# Fitting an antibody to the aromatic face of CspD

The surface that this antibody Fv covers on the bacterial cold shock-like protein CspD is a patch of β-strands bearing exposed aromatic rings, bordered by loops rich in polar and charged residues. All structures and outcomes here are computed rather than measured, with the effect of each edit inferred from a prediction of the interface.

Target sequence: MATGKVKWFNNAKGFGFIVPDDMKEEQDVFAHYSTITMDGYRTLKAGQEVEFDLTEGPKGLHATNIKLPGQVK

Starting design: VH: EVQLVQSGAEVKKPGESLKISCKGSGYDTTYYLIGWVRQMPGKGLEWMGDILIGMDLTYYSEKFKVQVTISADKSISTAYLQWSSLKASDTAMYYCARTNNDRGAALDYWGQGTLVTVSS VL: DIVMTQTPLSLSVTPGQPASISCRSSQSLIDSGGNKNLHWYLQKPGQSPQLLIYEISNRFEGVPDRFSGSGSGTDFTLKISRVEAEDVGVYYCMQTRQLPYTFGQGTKVEIK

Predicted starting complex, target first:
């Protein structure tokens, strides 16, 4: 499980990017609204702190199980 | 410096195919979408759709969804707009523009335009 | 689709005088995240459009401070405090609240 901050999230398209806290390389992580597991709205805001699972896919790094820090889902 | 360079003007006949290009440079093309905007002669601007090159994610205006294909080649930072069968009504100027989601999805840098003329 | 309506469609201005362009949207352009989904562009004669104002009121790089944007909800205004010859062209508002992104019809600004 990783932590980071939301770089931006496009509400019209349902995706954005997260800047991971501890990555050695400066590589932003793709976030799709369908992987948000927080209670309430399935959306994110720029600068928001999140916890997530880092997954490497064929198109690059993806975030899954995205939630607020300390939130159980 | 940010640059978007489009392929040159095209003169085509109805029924022919066409693929025009937009190459981005001077920025990290992974995190920005390239949008396509149509301007018919003497008319205003119409957003056609855009693509996030790094993730091959495309978004279309429903008006254009079946008329064109938006694609990209990540290895050369290039987006494409493509018709399988041109119509005279496709005669227009086509711009590409960079969609900046840090600035509310504003189109912050624009290509020079590609004039497409379709006539018998 | 969100309809963007500009008024006036044409404006003839004496140099040095102010100009004001209105843009009205058929739906609110403030989303649940507080994003400000309204932008202004200028297309000078024979040129590509260029970004002037993003997110209602922020001037893009190199845009003179005589340009300002304001508004909220569904009613937005672009103001030019003193029009110069280089400001001639067609001004467009654009919404990015929802797909498809849509532009206003344009306002042609000319010098008298």
């Amino acid at each position: 499980m990783a932590t980071g901050k939301v770089k931006w999230f496009n509400n019209a398209k349902g995706f954005g990017f997260i800047v991971p806290d501890d990555m050695k390389e400066e590589q932003d992580v793709f976030a799709h609204y369908s992987t948000i597991t927080m209670d309430g709205y399935r959306t994110l805001k720029a600068g928001q702190e999140v916890e997530f699972d880092l997954t490497e896919g064929p198109k690059g790094l993806h975030a899954t199980n995205i939630k607020l820090p300390g939130q159980v889902k | 410096e940010v640059q978007l360079v489009q392929s040159g003007a095209e003169v085509k006949k109805p029924g022919e195919s066409l693929k025009i290009s937009c190459k981005g440079s001077g920025y990290d093309t992974t995190y920005y979408l390239i949008g396509w905007v149509r301007q018919m002669p003497g008319k205003g601007l119409e957003w056609m759709g855009d693509i996030l090159i790094g993730m091959d994610l495309t978004y279309y205006s429903e008006k254009f969804k079946v008329q064109v294909t938006i694609s990209a080649d990540k290895s050369i930072s290039t987006a494409y707009l493509q018709w399988s069968s041109l119509k005279a009504s496709d005669t227009a100027m086509y711009y590409c523009a960079r969609t900046n989601n840090d600035r509310g999805a504003a189109l912050d840098y624009w290509g020079q335009g590609t004039l497409v003329t379709v006539s018998s | 689709d969100i309809v963007m309506t500009q008024t006036p469609l044409s404006l003839s201005v004496t140099p040095g005088q102010p100009a004001s362009i209105s843009c009205r949207s058929s739906q609110s352009l403030i989303d649940s995240g507080g994003n400000k989904n309204l932008h202004w562009y200028l297309q000078k004669p024979g040129q590509s459009p260029q970004l002037l104002i993003y997110e209602i009121s922020n001037r893009f790089e190199g845009v003179p401070d005589r340009f300002s944007g304001s508004g909220s909800g569904t009613d937005f205004t672009l103001k030019i405090s003193r029009v110069e010859a280089e400001d001639v062209g067609v001004y467009y508002c654009m919404q990015t609240r929802q797909l498809p992104y849509t532009f206003g019809q344009g306002t042609k600004v000319e010098i008298k």

Antibody residues are marked HC (heavy chain) or LC (light chain) and numbered sequentially along each chain; unmarked residues belong to CspD. The heavy chain covers Trp8, Phe15, Phe17 and Phe30 on the strands, and both chains meet the stretch from Asn10 to Lys13. Each round edits the reference, meaning the best design so far, and is compared with it.

## Round 1: HC 55 and LC 31

The first variant has isoleucine in place of HC Met55 and glutamate in place of LC Asp31. The methionine lies against Phe30, Lys59 and His62, its backbone hydrogen-bonded to Lys59, while the aspartate bonds to Asn11.

Predicted affinity is essentially unchanged, and the starting design remains the reference. HC Ile55 retains only Phe30, whereas LC Glu31 adds packing to its bond with Asn11 and HC Leu57 reaches Phe15. Gains and losses may cancel.

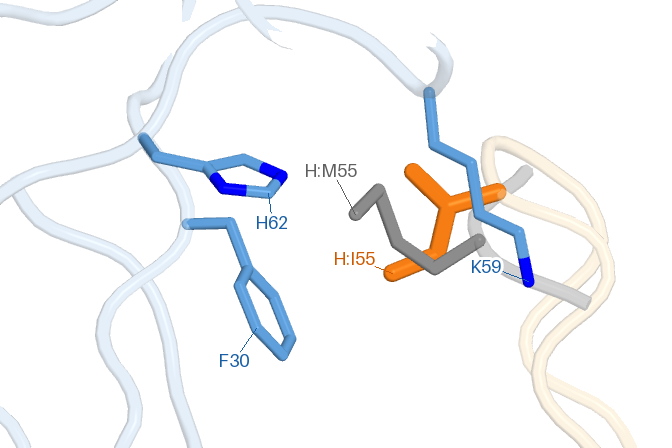
Isoleucine in place of HC Met55 near Phe30, Lys59 and His62, with the old side chain gray, the new one orange and target residues blue. Only one of the repeated predictions is pictured each time, with dashes for its possible hydrogen bonds; the text follows the consensus of the predictions, so the two can differ.

## Round 2: HC 56

Leucine goes in place of HC Asp56, which only grazes Lys59. Predicted binding stays about level, so the edit is not kept. The leucine is just as peripheral, which probably explains why removing the charge matters little.

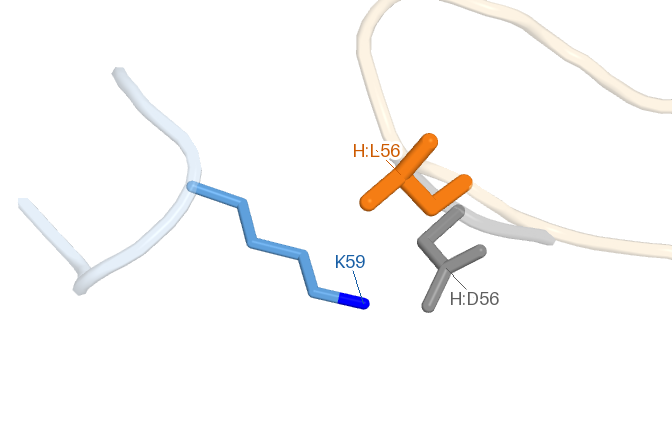
Leucine in place of HC Asp56, beside Lys59.

## Round 3: HC 33 and HC 101

Valine stands in place of both HC Leu33, which rests on Lys13 and Phe15, and HC Asn101, which touches Trp8 and hydrogen-bonds to Asn10.

The pair is predicted to weaken binding and is dropped. No reliable arrangement of the complex emerges, so new contacts cannot be read. Valine's side chain cannot hydrogen-bond to Asn10, but either edit could be responsible.

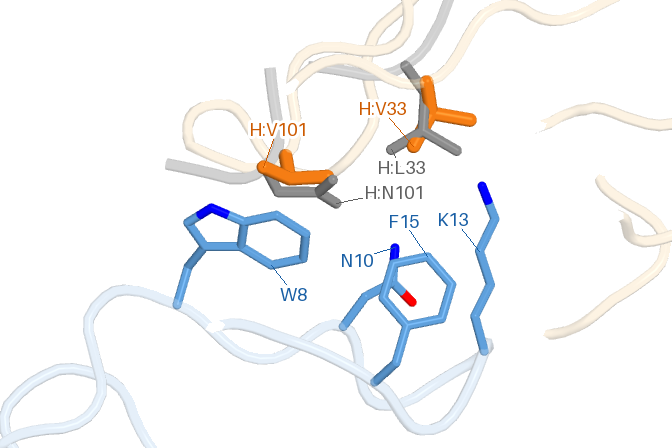
Valines in place of HC Leu33 and HC Asn101, with Trp8, Asn10, Lys13 and Phe15.

## Round 4: HC 33

This round puts glutamate in place of HC Leu33, the CDR-H1 neighbor of Lys13 and Phe15.

Predicted affinity increases sharply, and the variant becomes the reference. HC Glu33 forms a salt bridge with Lys13, which already pairs with HC Asp50. Elsewhere, HC Leu57 settles onto Phe15 and HC Asp102 onto Trp8. A lysine enclosed by an interface loses contact with water, and a carboxylate likely compensates for this as leucine cannot.

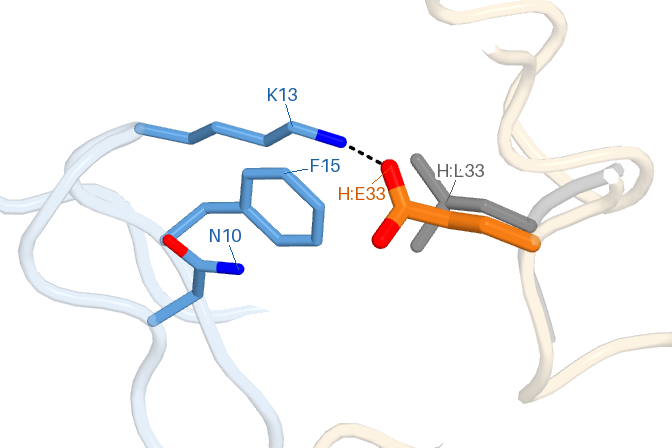
Glutamate in place of HC Leu33, with Asn10, Lys13 and Phe15.

## Round 5: HC 31 and HC 102

The edits are lysine in place of HC Tyr31 and tyrosine in place of HC Asp102. HC Tyr31 lies against Phe17 and Asp28 and bonds to the Asp28 backbone; HC Asp102 touches Trp8.

Predicted stability hardly moves, and the reference stands. HC Lys31 makes a salt bridge with Asp28, while HC Tyr102 keeps Trp8 and bonds to Lys7. These gains may be offset as HC Met55 loses its bond to Lys59 and HC Leu57 leaves Phe30.

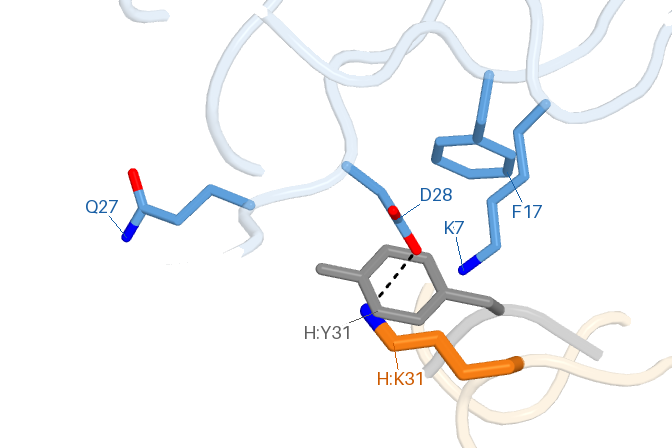
Lysine in place of HC Tyr31, with Lys7, Phe17, Gln27 and Asp28.

## Round 6: HC 31 and HC 101

Glutamate in place of HC Tyr31 accompanies valine in place of HC Asn101. The tyrosine contacts Phe17 and Asp28, the asparagine Trp8 and Asn10.

Together they are predicted to destabilize the complex severely, and neither is kept. The binding geometry is too uncertain to interpret. Repulsion from Asp28 and loss of the Asn10 bond are plausible causes, but their shares cannot be separated.

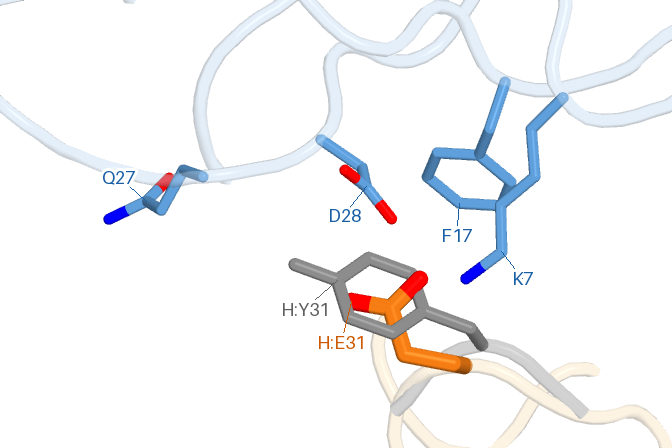
Glutamate in place of HC Tyr31, overlaid on the reference pose near Lys7, Phe17, Gln27 and Asp28.

## Round 7: HC 52

Glutamine is tried in place of HC Leu52, which sits against Phe15 and Phe17. With no clear change in predicted affinity, leucine stays. HC Gln52 holds only Phe15, and HC Leu57 loses that ring, but new hydrogen bonds from HC Tyr31 to Lys7 and Trp8 may compensate.

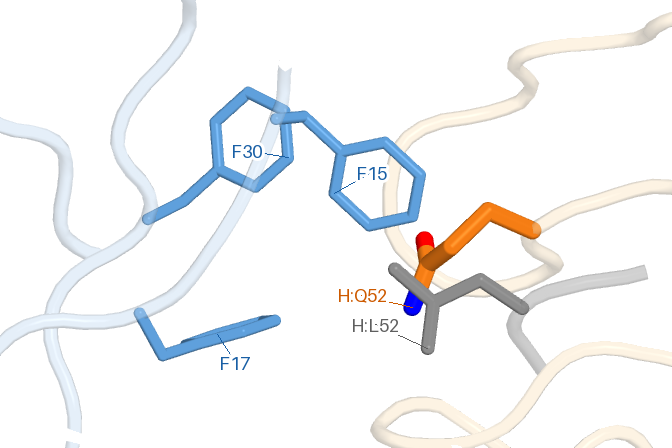
Glutamine in place of HC Leu52, with Phe15, Phe17 and Phe30.

## Round 8: HC 101

Glutamine in place of HC Asn101 lengthens the side chain that touches Trp8 and bonds to Asn10.

Predicted affinity decreases, so asparagine is retained. Glutamine keeps both partners, yet neighboring HC Asp102 loses Trp8. The extra methylene may force CDR-H3 to shift to accommodate the same amide group.

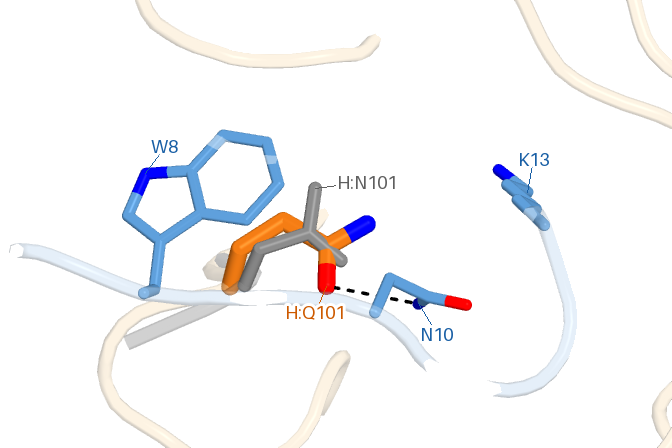
Glutamine in place of HC Asn101, with Trp8, Asn10 and Lys13.

## Round 9: HC 50

Here tryptophan goes in place of HC Asp50, a salt-bridge partner of Lys13.

The edit is predicted to weaken binding greatly and is discarded. Although no dependable pose results, a reasonable inference is that the bulky, neutral ring deprives Lys13 of a countercharge and crowds its surroundings.

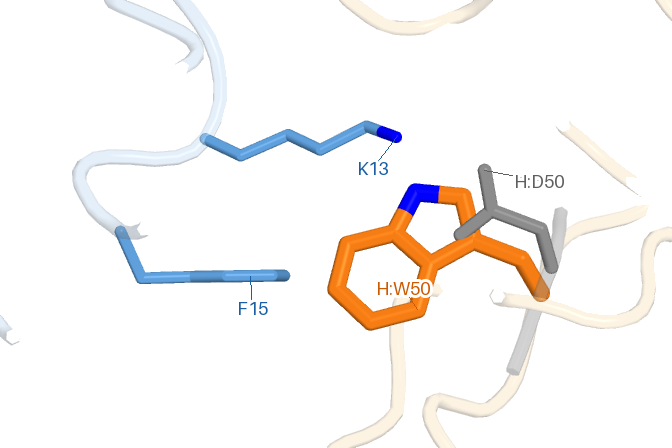
Tryptophan in place of HC Asp50, with Lys13 and Phe15.

## Round 10: LC 32 and LC 97

This variant carries glycine in place of LC Ser32, which brushes Thr43 and Lys45, and lysine in place of LC Arg97, which skims Ala12.

The predicted effect is negligible, leaving the reference as it is. LC Gly32 has no persistent contact and LC Lys97 remains marginal, so little seems to be at stake.

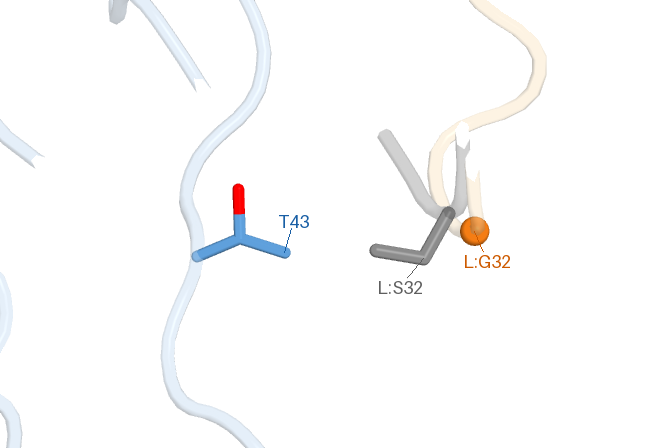
Glycine in place of LC Ser32, near Thr43.

## Round 11: HC 54 and LC 33

Arginine goes in place of HC Gly54, and serine in place of LC Gly33. The former glycine scarcely reaches Lys59; the latter lightly touches Asn11, Thr43 and Lys45.

The combination is predicted to strengthen binding and becomes the reference. HC Arg54 lies against Phe17 and hydrogen-bonds to Gln27 and the backbones of Asp28, Lys59 and Leu61. LC Ser33 bonds to Asn11 and meets Lys45, while HC Leu52 gains Phe30. Both new side chains appear to fill unused space, and either or both may supply the gain.

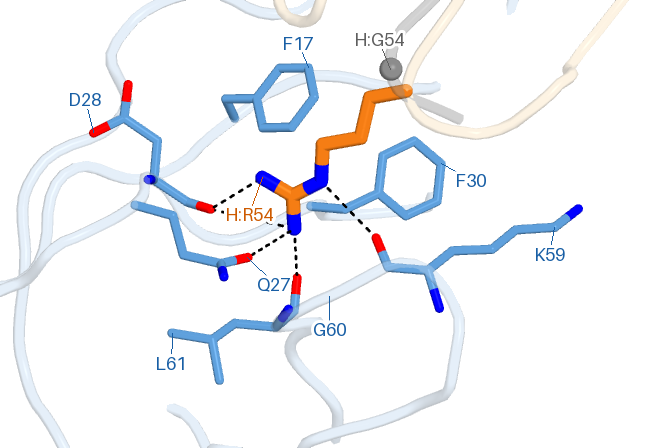
Arginine in place of HC Gly54, with Phe17, Gln27, Asp28, Lys59 and Leu61.

## Round 12: LC 33 and LC 35

Aspartate stands in place of both LC Ser33, which engages Asn11 and Lys45, and LC Asn35, at the fringe of Asn11.

Predicted binding is much the same, and neither edit carries forward. LC Asp33 preserves the Asn11 bond but loses Lys45, and LC Asp35 finds no lasting partner. A nearby lysine does not guarantee a salt bridge.

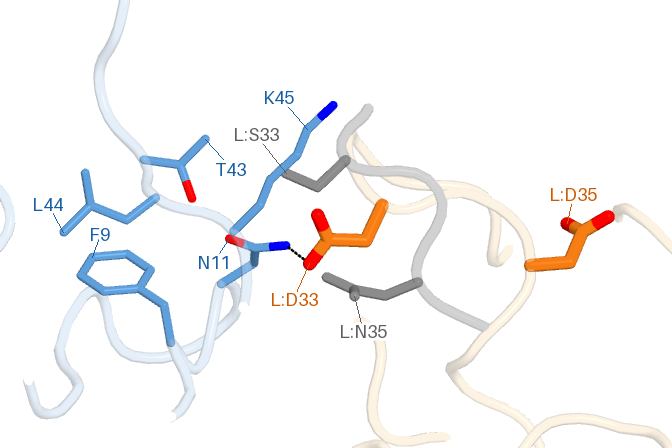
Aspartates in place of LC Ser33 and LC Asn35, with Asn11, Thr43 and Lys45.

## Round 13: LC 96 and LC 101

CDR-L3 receives glycine in place of LC Thr96, which hardly contacts Ala12, and leucine in place of LC Tyr101, which hydrogen-bonds to Asn10.

These edits are predicted to destabilize the complex and are set aside. Neither new residue contacts CspD consistently. The missing Asn10 bond is a likely cause, although glycine may also loosen the loop.

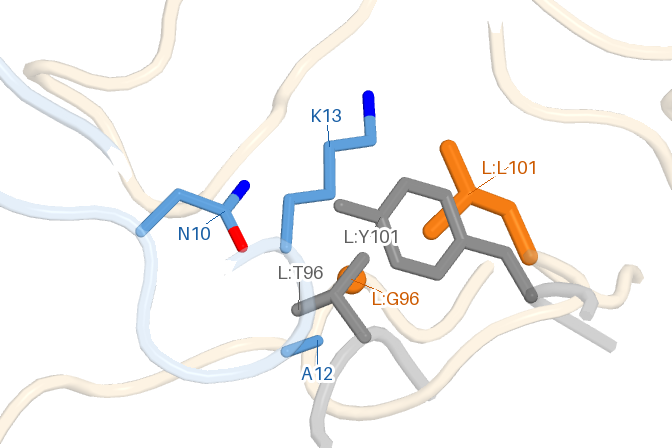
Glycine in place of LC Thr96 and leucine in place of LC Tyr101, with Asn10, Ala12 and Lys13.

## Round 14: HC 55

Leucine goes in place of HC Met55, which now touches Phe30 and Lys59 and retains its backbone bond to Lys59.

Predicted affinity decreases, and methionine stays. Local contacts do not explain this, since leucine preserves them. The effect may be indirect: HC Tyr31 gains Lys7 but loses Phe17 and its Asp28 bond, and HC Glu33 no longer packs against Lys13.

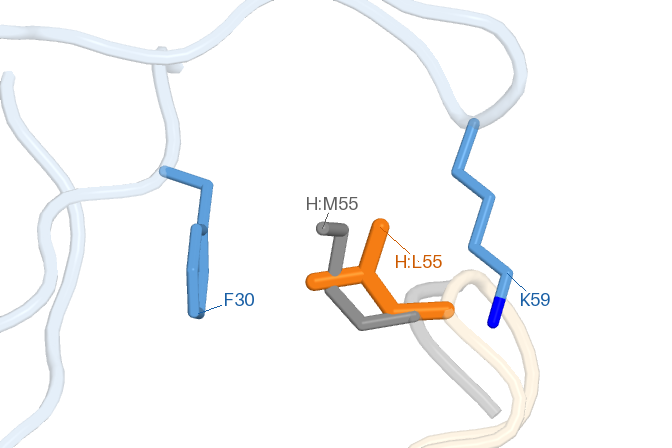
Leucine in place of HC Met55, with Phe30 and Lys59.

## Round 15: HC 31 and HC 33

Phenylalanine in place of HC Tyr31 comes with aspartate in place of HC Glu33. The tyrosine touches Phe17 and bonds to the Asp28 backbone; the glutamate both lies against Lys13 and pairs with its charge.

Binding is predicted to weaken, so the reference holds. The ring contacts and salt bridge survive, but the Asp28 bond and Lys13 packing disappear. HC Arg54 also loses Gln27, and HC Leu52 loses Phe30. The hydroxyl, the longer acid or both probably matter.

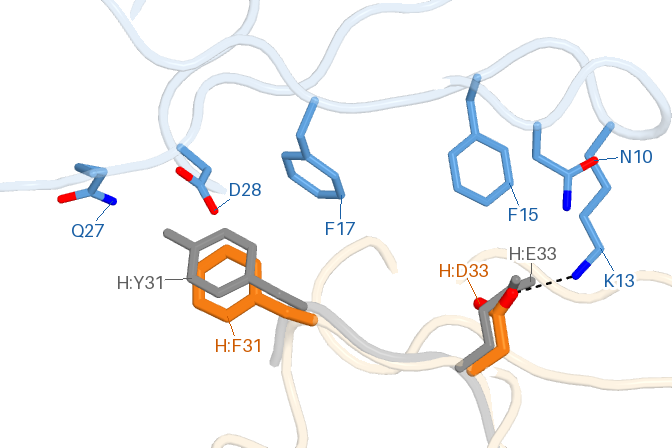
Phenylalanine in place of HC Tyr31 and aspartate in place of HC Glu33, with Lys13, Phe17 and Asp28.

## Round 16: HC 59 and HC 102

The variant has aspartate in place of HC Tyr59 and glutamate in place of HC Asp102. The tyrosine covers Lys13 and Phe15 and bonds to the Lys13 backbone, while HC Asp102 rests on Trp8.

The pair is predicted to stabilize the complex, giving a new reference. HC Asp59 forms a salt bridge with Lys13, and HC Glu102 reaches Lys7 as well as Trp8. Better charge complementarity plausibly outweighs the lost aromatic contact, though neither edit is tested alone.

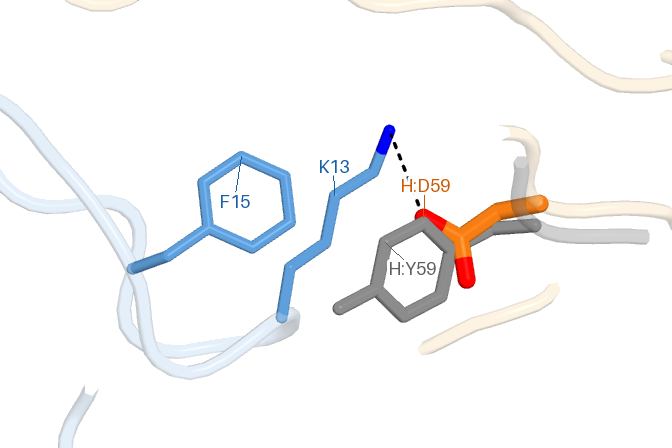
Aspartate in place of HC Tyr59, with Lys13 and Phe15.

## Round 17: HC 55

Tyrosine is tried in place of HC Met55, the partner of Phe30 and Lys59.

Predicted affinity decreases, and the edit is dropped. HC Tyr55 keeps those contacts and adds Phe17 and a bond to the Leu61 backbone. However, HC Arg54 loses Phe17 and its Asp28 bond, suggesting that the ring competes with its neighbor for space.

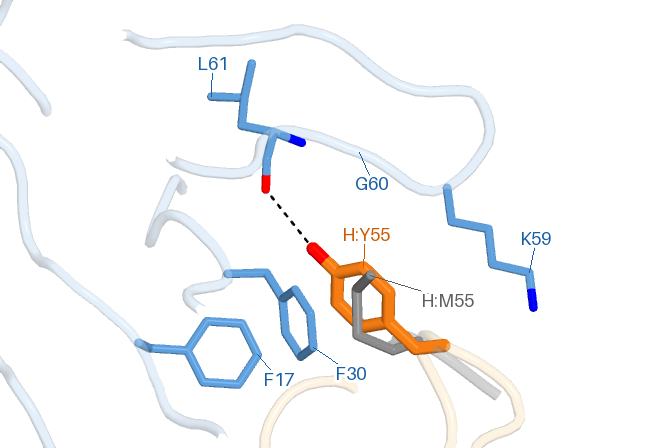
Tyrosine in place of HC Met55, with Phe17, Phe30, Lys59 and Leu61.

## The resulting design

The best design is the reference from round 16, whose predicted affinity is far above that of the start. It carries HC Glu33, HC Arg54, HC Asp59, HC Glu102 and LC Ser33, and its interface is modelled with confidence.

Final sequence: VH: EVQLVQSGAEVKKPGESLKISCKGSGYDTTYYEIGWVRQMPGKGLEWMGDILIRMDLTDYSEKFKVQVTISADKSISTAYLQWSSLKASDTAMYYCARTNNERGAALDYWGQGTLVTVSS VL: DIVMTQTPLSLSVTPGQPASISCRSSQSLIDSSGNKNLHWYLQKPGQSPQLLIYEISNRFEGVPDRFSGSGSGTDFTLKISRVEAEDVGVYYCMQTRQLPYTFGQGTKVEIK

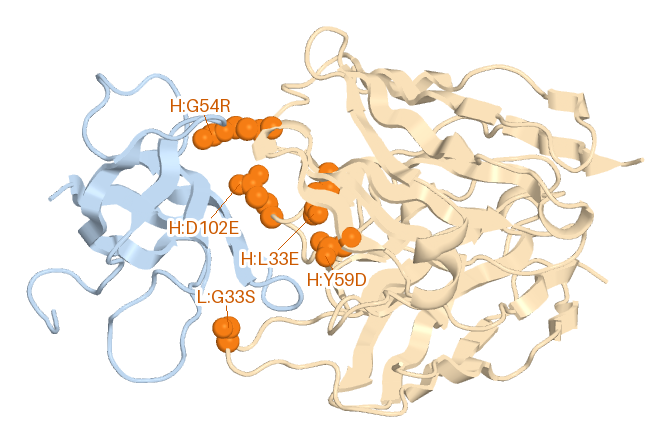
The final complex, with CspD pale blue, the antibody pale orange and side chains that differ from the start as orange spheres.

## What CspD asks of a binder

The predictions most clearly favor acidic side chains around Lys13: glutamate at HC 33, aspartate at HC 50 and, on evidence from a paired edit, aspartate at HC 59. Over Phe15, Phe17 and Phe30, the preferred design places nonpolar HC Leu52, HC Met55 and HC Leu57, though HC 52 tolerates glutamine.

Around this core, the predictions favor hydrogen-bonding groups of suitable reach. HC Asn101 and LC Tyr101 meet Asn10, HC Tyr31 and HC Arg54 engage the Asp28 loop, and LC Asp31 and LC Ser33 meet Asn11. Most of these assignments rest on paired edits.

They disfavor a bulky neutral residue at HC 50, a longer amide at HC 101, leucine or tyrosine at HC 55, and combinations that strip Asn10 of a partner. An added contact appears worthwhile only when it does not cost the neighboring residues theirs.